The target was toxin ParE1/3/4 from Hyphomicrobiales.

Target sequence: MPVKIVWTQAARSGLKKIYKDIAREQPLAADRYAARLRGKILLLVDQPRLGQRHEDISPAARMLVEAPYVVLYETQPNTDDGPIDVIEIVHVVDGRRDLRALY

Starting nanobody (VHH), numbered sequentially along the chain: EVQLVESGGGVVQPGGSLRLSCAASGFGNGFFLMYWYRQAAGIERELIARIVDGEIAYYVDSVKGRFTISRDNSENTMYLQMNSLRAEDTGLYYCAAIDLFSPDPDDGDYWGQGTLVTVSS

Backbone model:
């Protein structure tokens, strides 16, 4: 069964803000960043556990990096092996922030 | 479903003005980047302007200073104000949109059917 990707409102707002911040300075760079990020997130369809666990941030958190930004996501079920049904993109933020404060 | 419908094309003399509109529907909760492209006869379709969230505009050099892109997010309508038109601006003008939240980079590209602009003396 194919893995479903969903976005929280916080993740949507985060990506929108990042895109707009880049686009104000370098419009074409924003498009390239968005393409790279979407491509990385798409890898999760086939490799849902690609992002390393970051229990130091939140018990269920996994992280993808597109420096300097990060994608924090969770799998459902939250397991180390076996099928995954859903990937929830929870935050897209500057990785230099205090990531624990987001939870 | 996403639909884009262009309007406002026509015939105008050099130095004249036209305002193109792109009425969009079906965006839902997506975050859509919106673009104007044009295609002159015998030439590949070229980007001419893009707008982010009604605020951040980009223009290619050949139209900068003459064209103004804008977007009304409440009505999902994008505009292209074209001033100081030249014969070289003749072509078919397309509205395009891309959903930034689509997980597939290729599965969010939407195109209108185009509106014809003819600049002739």
């Amino acid at each position: 069964m194919p893995v479903k990707i969903v976005w929280t409102q916080a993740a949507r707002s985060g990506l929108k803000k990042i895109y707009k911040d880049i686009a104000r300075e370098q419009p074409l760079a924003a498009d390239r960043y968005a393409a790279r990020l979407r491509g990385k997130i798409l890898l999760l369809v086939d490799q849902p556990r690609l992002g390393q666990r970051h229990e130091d941030i939140s018990p269920a958190a996994r992280m993808l990096v597109e420096a300097p930004y990060v994608v924090l996501y969770e799998t459902q079920p939250n397991t180390d092996d076996g099928p995954i049904d859903v990937i929830e993109i929870v935050h897209v933020v500057d990785g230099r922030r205090d990531l624990r404060a987001l939870y | 479903e996403v639909q884009l419908v262009e309007s406002g094309g026509g015939v105008v003399q050099p130095g004249g003005s036209l305002r193109l509109s792109c009425a969009a529907s079906g965006f839902g909760n997506g975050f859509f980047l919106m673009y104007w492209y044009r295609q002159a006869a015998g030439i590949e379709r070229e980007l001419i302007a893009r707008i982010v969230d009604g605020e951040i505009a980009y223009y290619v050099d050949s139209v900068k200073g003459r064209f103004t892109i804008s977007r009304d997010n409440s009505e999902n309508t994008m505009y292209l104000q074209m001033n100081s038109l030249r014969a070289e601006d003749t072509g078919l003008y397309y509205c395009a949109a891309i959903d930034l939240f689509s997980p597939d980079p290729d599965d969010g590209d939407y195109w209108g059917q185009g509106t014809l602009v003819t600049v002739s003396s």

All structures and binding effects described here were predicted by computation, and none is an experimental finding.

## Mutant 1: F31Y

The main point about F31Y, in CDR1 of the binder, was that it was predicted to strengthen the interaction with the target. Both rings lay against target K16, so the added hydroxyl brought no new contact of its own. Elsewhere, binder Y35 gained a hydrogen bond to target D31, but the contacts did not establish the cause of the improvement. The mutant became the template, the design on which further mutations were made.

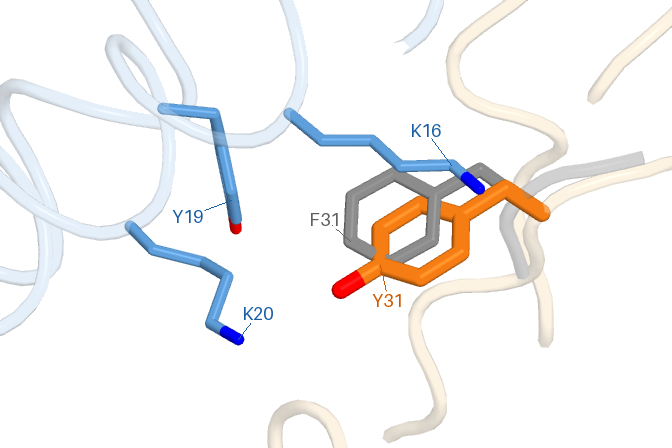
F31Y with target K16, Y19 and K20, showing the old side chain in gray, the new one in orange and target residues in blue. In every panel, a dashed line is a polar contact in that particular model; the text follows the consensus of the predictions, so the two can differ.

## Mutant 2: L33I

L33I, also in CDR1, was evaluated for its effect on binding, and the prediction was favorable. Leucine and isoleucine each rested against target Y19. Since the partner was unchanged, moving the branch point closer to the backbone may simply have given a better fit to the aromatic ring. L33I joined F31Y in the template.

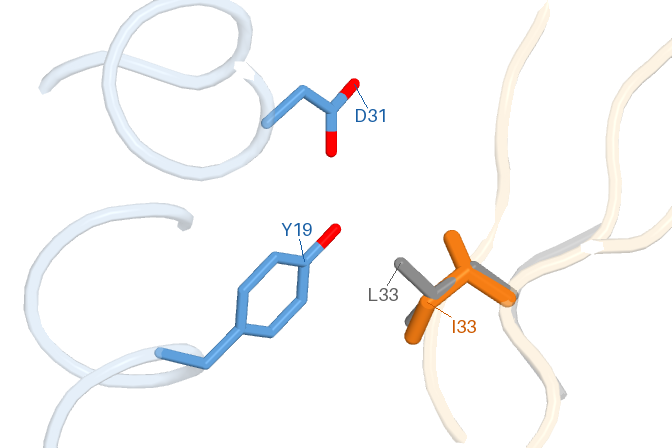
L33I beside target Y19 and D31.

## Mutant 3: Y31E

Once Y31E was introduced into CDR1, the modelled interaction between binder and target weakened. The glutamate stayed in contact with target K16 and formed a salt bridge with it, as did binder D53, while binder F101 lost its contact with that lysine. The new charge pairs apparently did not make up for the loss of aromatic surface along the lysine's hydrocarbon stem. The template kept Y31.

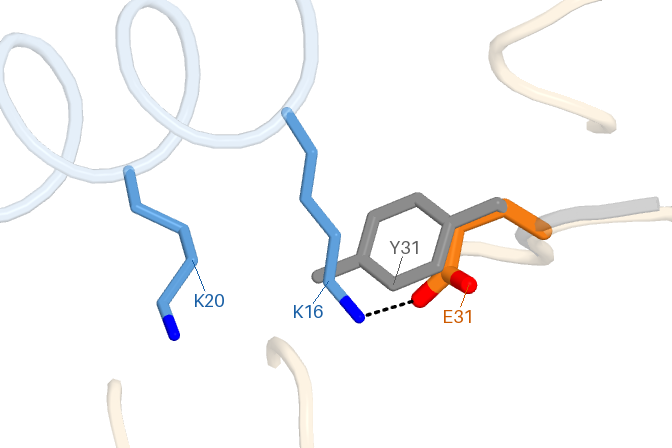
Y31E with target lysines K16 and K20.

## Mutant 4: F101L

For F101L, in CDR3, the call was that predicted binding stayed about level. Phenylalanine had touched target W7, R12, L15 and K16, whereas leucine reached only W7 and R12, preserving the backbone hydrogen bond to W7. Neighboring binder L100 shifted from target L15 to A34. A smaller hydrophobic residue thus seemed sufficient here, but the template kept F101.

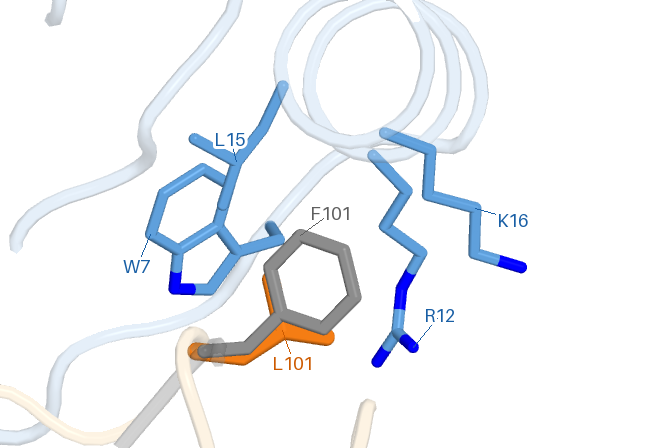
F101L among target W7, R12, L15 and K16.

## Mutant 5: Y58W

Under Y58W, in CDR2, the computed affinity hardly moved. Tryptophan covered target P27 and L28, as tyrosine had. Binder R50 gave up its hydrogen bond to the backbone of target P27 and settled against L28 and D31. Either aromatic ring appeared able to serve this nonpolar patch, and the mutation was not carried forward.

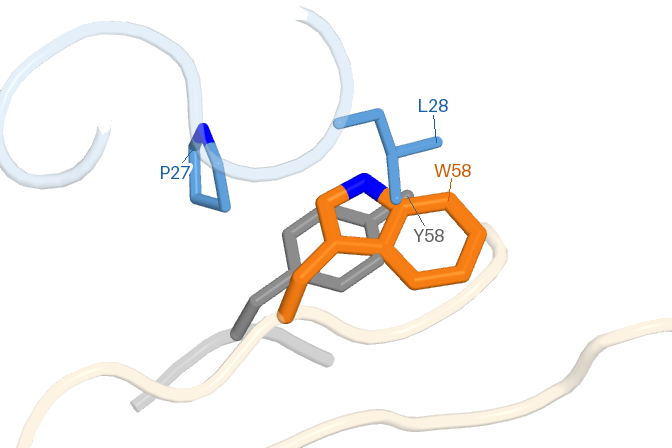
Y58W next to target P27 and L28.

## Mutant 6: Y58V

The predicted affinity of the Y58V mutant, set against the template, came out far behind. Valine still touched target P27 but no longer reached L28. Binder R50 gained contact with target D31 and lost its hydrogen bond to the P27 backbone, but both changes had occurred without penalty in Y58W. The likelier cause was therefore the loss of a broad ring spanning both P27 and L28. Y58 was retained.

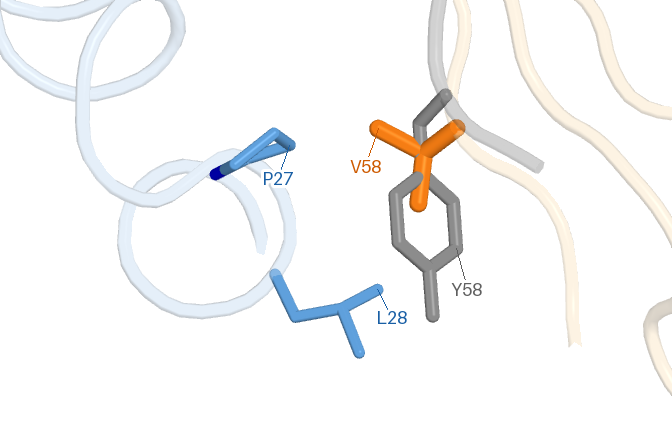
Y58V with target P27 and L28.

## Mutant 7: I56W

The essential result for I56W, in CDR2, was a weaker predicted interaction with the target. Isoleucine had lain across K20, A23 and R24 on one face of a target helix, while tryptophan met only R24. The bulky indole probably could not settle onto the same surface, leaving the nonpolar part of K20 less well covered. The template was unchanged.

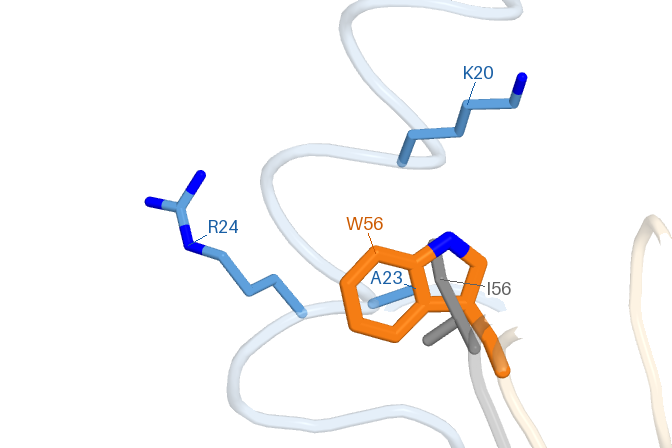
I56W alongside target K20, A23 and R24.

## Mutant 8: Y35N

The CDR1 mutation Y35N was assessed for its effect on binding, and the computed verdict was unfavorable. Tyrosine had both leaned against target D31 and formed a hydrogen bond with it. Asparagine made no consistent target contact, and binder R50 also lost its packing against target P27. Although asparagine can donate hydrogen bonds, it was presumably too short to do so across this gap. Y35 stayed in the template.

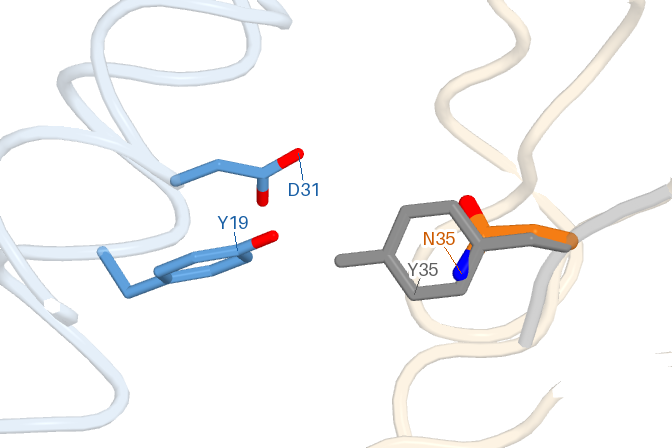
Y35N with target Y19 and D31.

## Mutant 9: I56Y

With I56Y in place, the modelled interaction persisted essentially unaltered. Unlike tryptophan, tyrosine maintained the contacts with target K20, A23 and R24, suggesting that a ring was acceptable if it still fitted this helical surface. Binder I33 gained contact with target D31, and binder R50 exchanged its hydrogen bond to the target P27 backbone for contact with L28. The template kept I56.

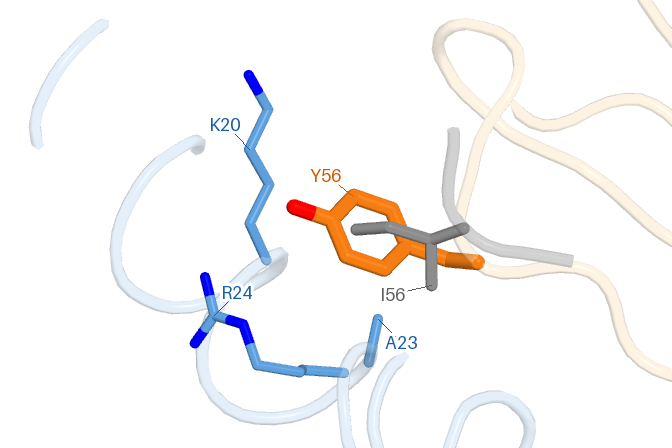
I56Y beside target K20, A23 and R24.

## Mutant 10: P103T

The call for P103T, in CDR3, was that predicted binding went up. Threonine sat against target I5, a strand residue, just as proline had. Binder I98 gained contact with target R38, while binder R50 moved against target D31 and lost its hydrogen bond to the P27 backbone. Removing the proline ring may have let the loop settle more closely around R38. P103T was added to the template.

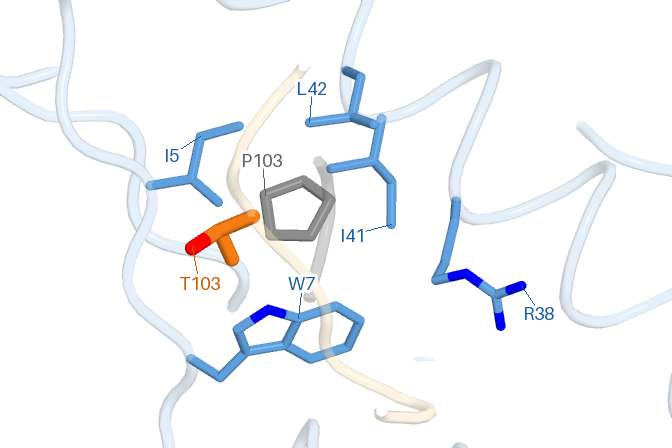
P103T with target I5, W7, R38, I41 and L42.

## Mutant 11: L100Q

Under L100Q, in CDR3, the expected affinity moved downward. Leucine had nestled among target L15, K16 and Y19, and glutamine left these for a hydrogen bond to target R38. Binder I98 lost contact with R38, and binder F101 lost its backbone hydrogen bond to target W7. Gains elsewhere, including a salt bridge from binder E55 to target K20, did not compensate. The site appeared to need a hydrophobic side chain, and L100 was retained.

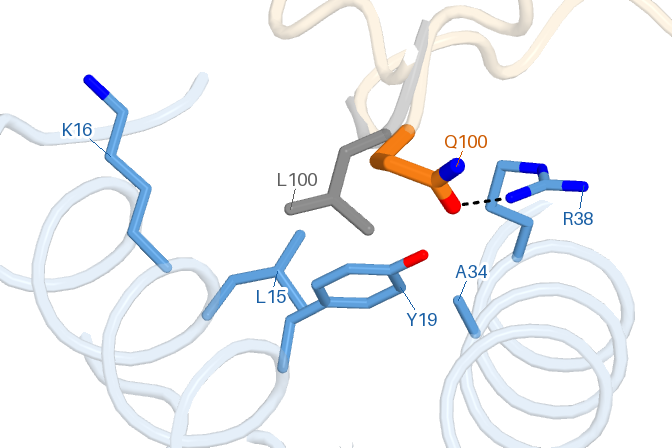
L100Q amid target L15, K16, Y19, A34 and R38.

## Mutant 12: N29D

Compared with the template, the CDR1 mutant N29D came out about even in predicted affinity. A backbone hydrogen bond had linked the asparagine to target R12, whereas aspartate only grazed that residue and formed no salt bridge despite its charge. This contact seemed to contribute little, and the mutation was not adopted.

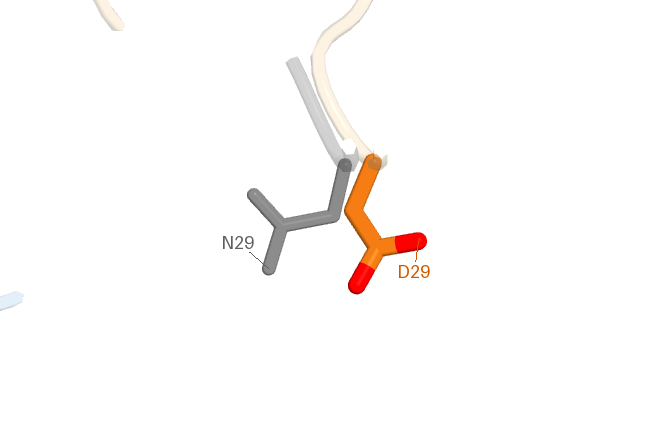
Close-up of N29D in the binder.

## Mutant 13: I56L

What mattered about I56L was that it left the predicted interaction much as it was. In the current template, isoleucine contacted target K20 and A23, while leucine contacted K20 and R24. Binder R50 regained its hydrogen bond to the target P27 backbone but lost one to Y19, along with its packing against D31. Every tolerated residue at position 56 had kept contact with K20, which may have been the important feature. I56 remained in the template.

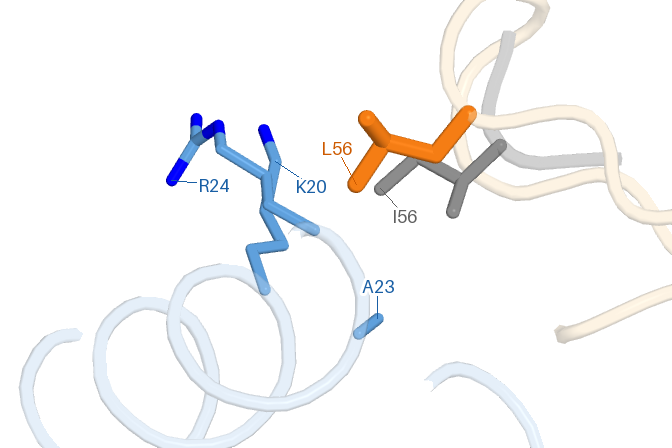
I56L with target K20, A23 and R24.

## Mutant 14: D99N

D99N, in CDR3, was examined for its effect on binding, and the prediction was unfavorable. Both residues only brushed target R38, so direct contacts did not explain the result. Backbone hydrogen bonds between binder N29 and target R12 and between binder F101 and target W7 disappeared, although one formed between binder D107 and R38. Binder L100 also shifted from target L15 to A34. The aspartate's charge may have helped to shape the loop or to complement the basic surface nearby. D99 was kept.

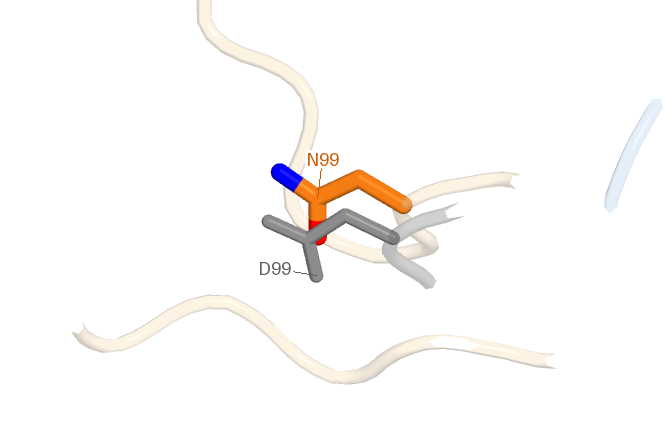
Close-up of D99N in the binder.

## Mutant 15: S102P

Once S102P was introduced into CDR3, the computed interaction strengthened. Serine had made only glancing contact with target R38 and L42. Proline pressed against both and against target W7, and the backbone hydrogen bond to W7 passed from binder F101 to P102. Hydrogen bonds involving the backbone also formed between binder D107 and target R38 and between binder R50 and target P27. The ring plausibly added nonpolar surface while holding the loop in a suitable shape. S102P entered the template.

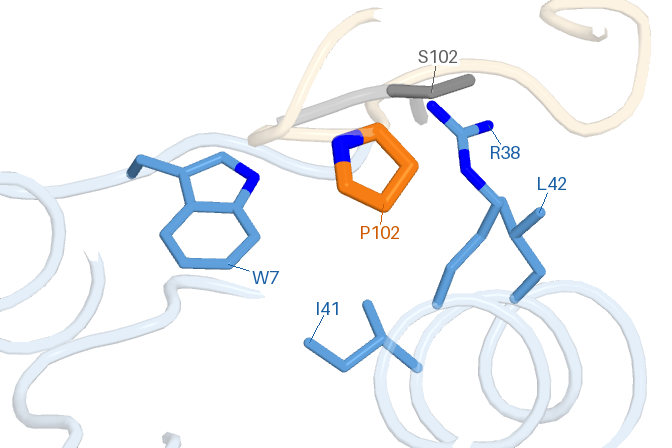
S102P among target W7, R38, I41 and L42.

## Mutant 16: L100R

For L100R, the call was that predicted binding went down. Arginine abandoned the leucine's contacts with target L15 and Y19, instead touching A34 and forming a salt bridge with D31. Added contacts elsewhere, such as that of binder P102 with target I41, did not offset the change. As with glutamine, a new polar interaction seemed a poor exchange for hydrophobic contact at this site. The template kept L100.

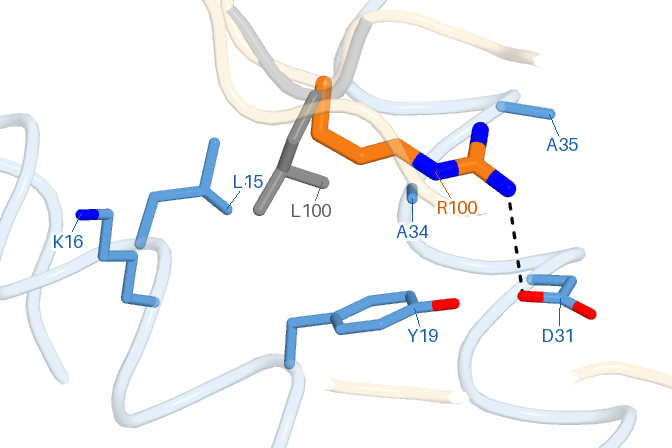
L100R with target L15, K16, Y19, D31, A34 and A35.

## Mutant 17: Y31F

Under Y31F, which restored the starting residue, the modelled affinity moved downward. Phenylalanine kept the contact with target K16 and added one with K20, while binder R50 lost its hydrogen bond to the target P27 backbone. The result agreed with the first mutant in favoring tyrosine, although the contacts at position 31 again did not show why the hydroxyl helped. Y31 was retained.

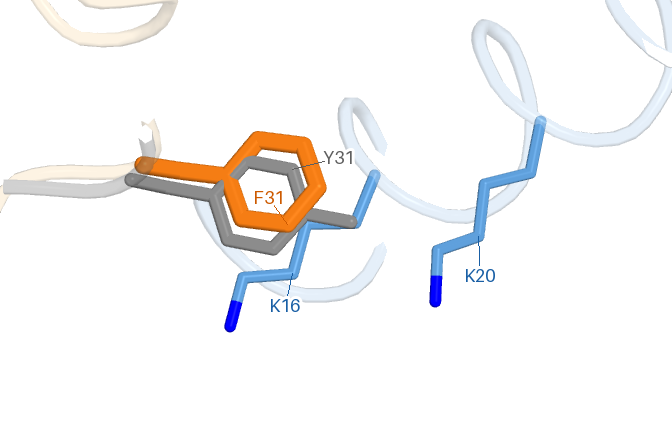
Y31F beside target K16 and K20.

## Final design and target preferences

The best design carried F31Y, L33I, S102P and P103T. It was predicted to bind far better than the starting nanobody, and its interface was modelled with confidence.

Final sequence: EVQLVESGGGVVQPGGSLRLSCAASGFGNGYFIMYWYRQAAGIERELIARIVDGEIAYYVDSVKGRFTISRDNSENTMYLQMNSLRAEDTGLYYCAAIDLFPTDPDDGDYWGQGTLVTVSS

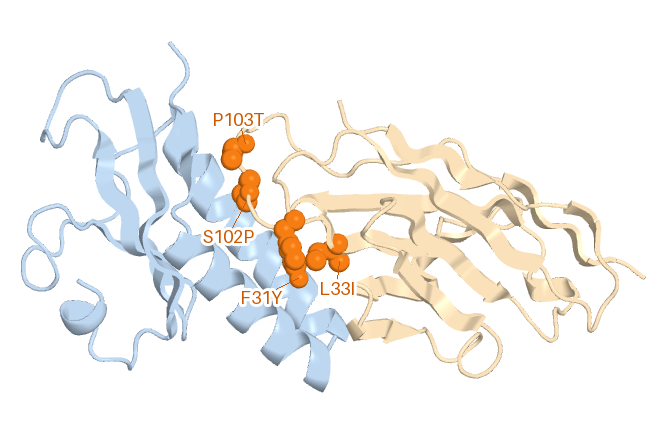
The final complex, with the target in pale blue, the binder in pale orange and the side chains that differ from the start as orange spheres.

Along the target's helical surface, the predictions favored aromatic and aliphatic side chains of suitable reach. In CDR1 these were tyrosine at 31 against target K16, isoleucine at 33 against target Y19, and tyrosine at 35 bonded to target D31. In CDR2 they favored a large ring at 58, either tyrosine or tryptophan, over target P27 and L28, and isoleucine, leucine or tyrosine at 56 against target K20. Salt bridges from binder R50 to target D31 and from binder D53 to target K20 accompanied these contacts but were not tested by mutation.

In CDR3, the predictions favored aspartate over asparagine at 99, leucine at 100 against target L15 and Y19, and phenylalanine or leucine at 101 against target W7 and R12. Proline was preferred at 102, where it met target W7, R38 and L42, whereas threonine did better than proline at 103, beside target I5.

The predictions argued against shortening the aromatic residues at binder position 35 and especially 58, placing tryptophan at 56, or putting glutamate at 31 or glutamine or arginine at 100. At positions 31 and 100, keeping the aromatic or hydrophobic contact gave better predicted binding than trading it for a new salt bridge or hydrogen bond.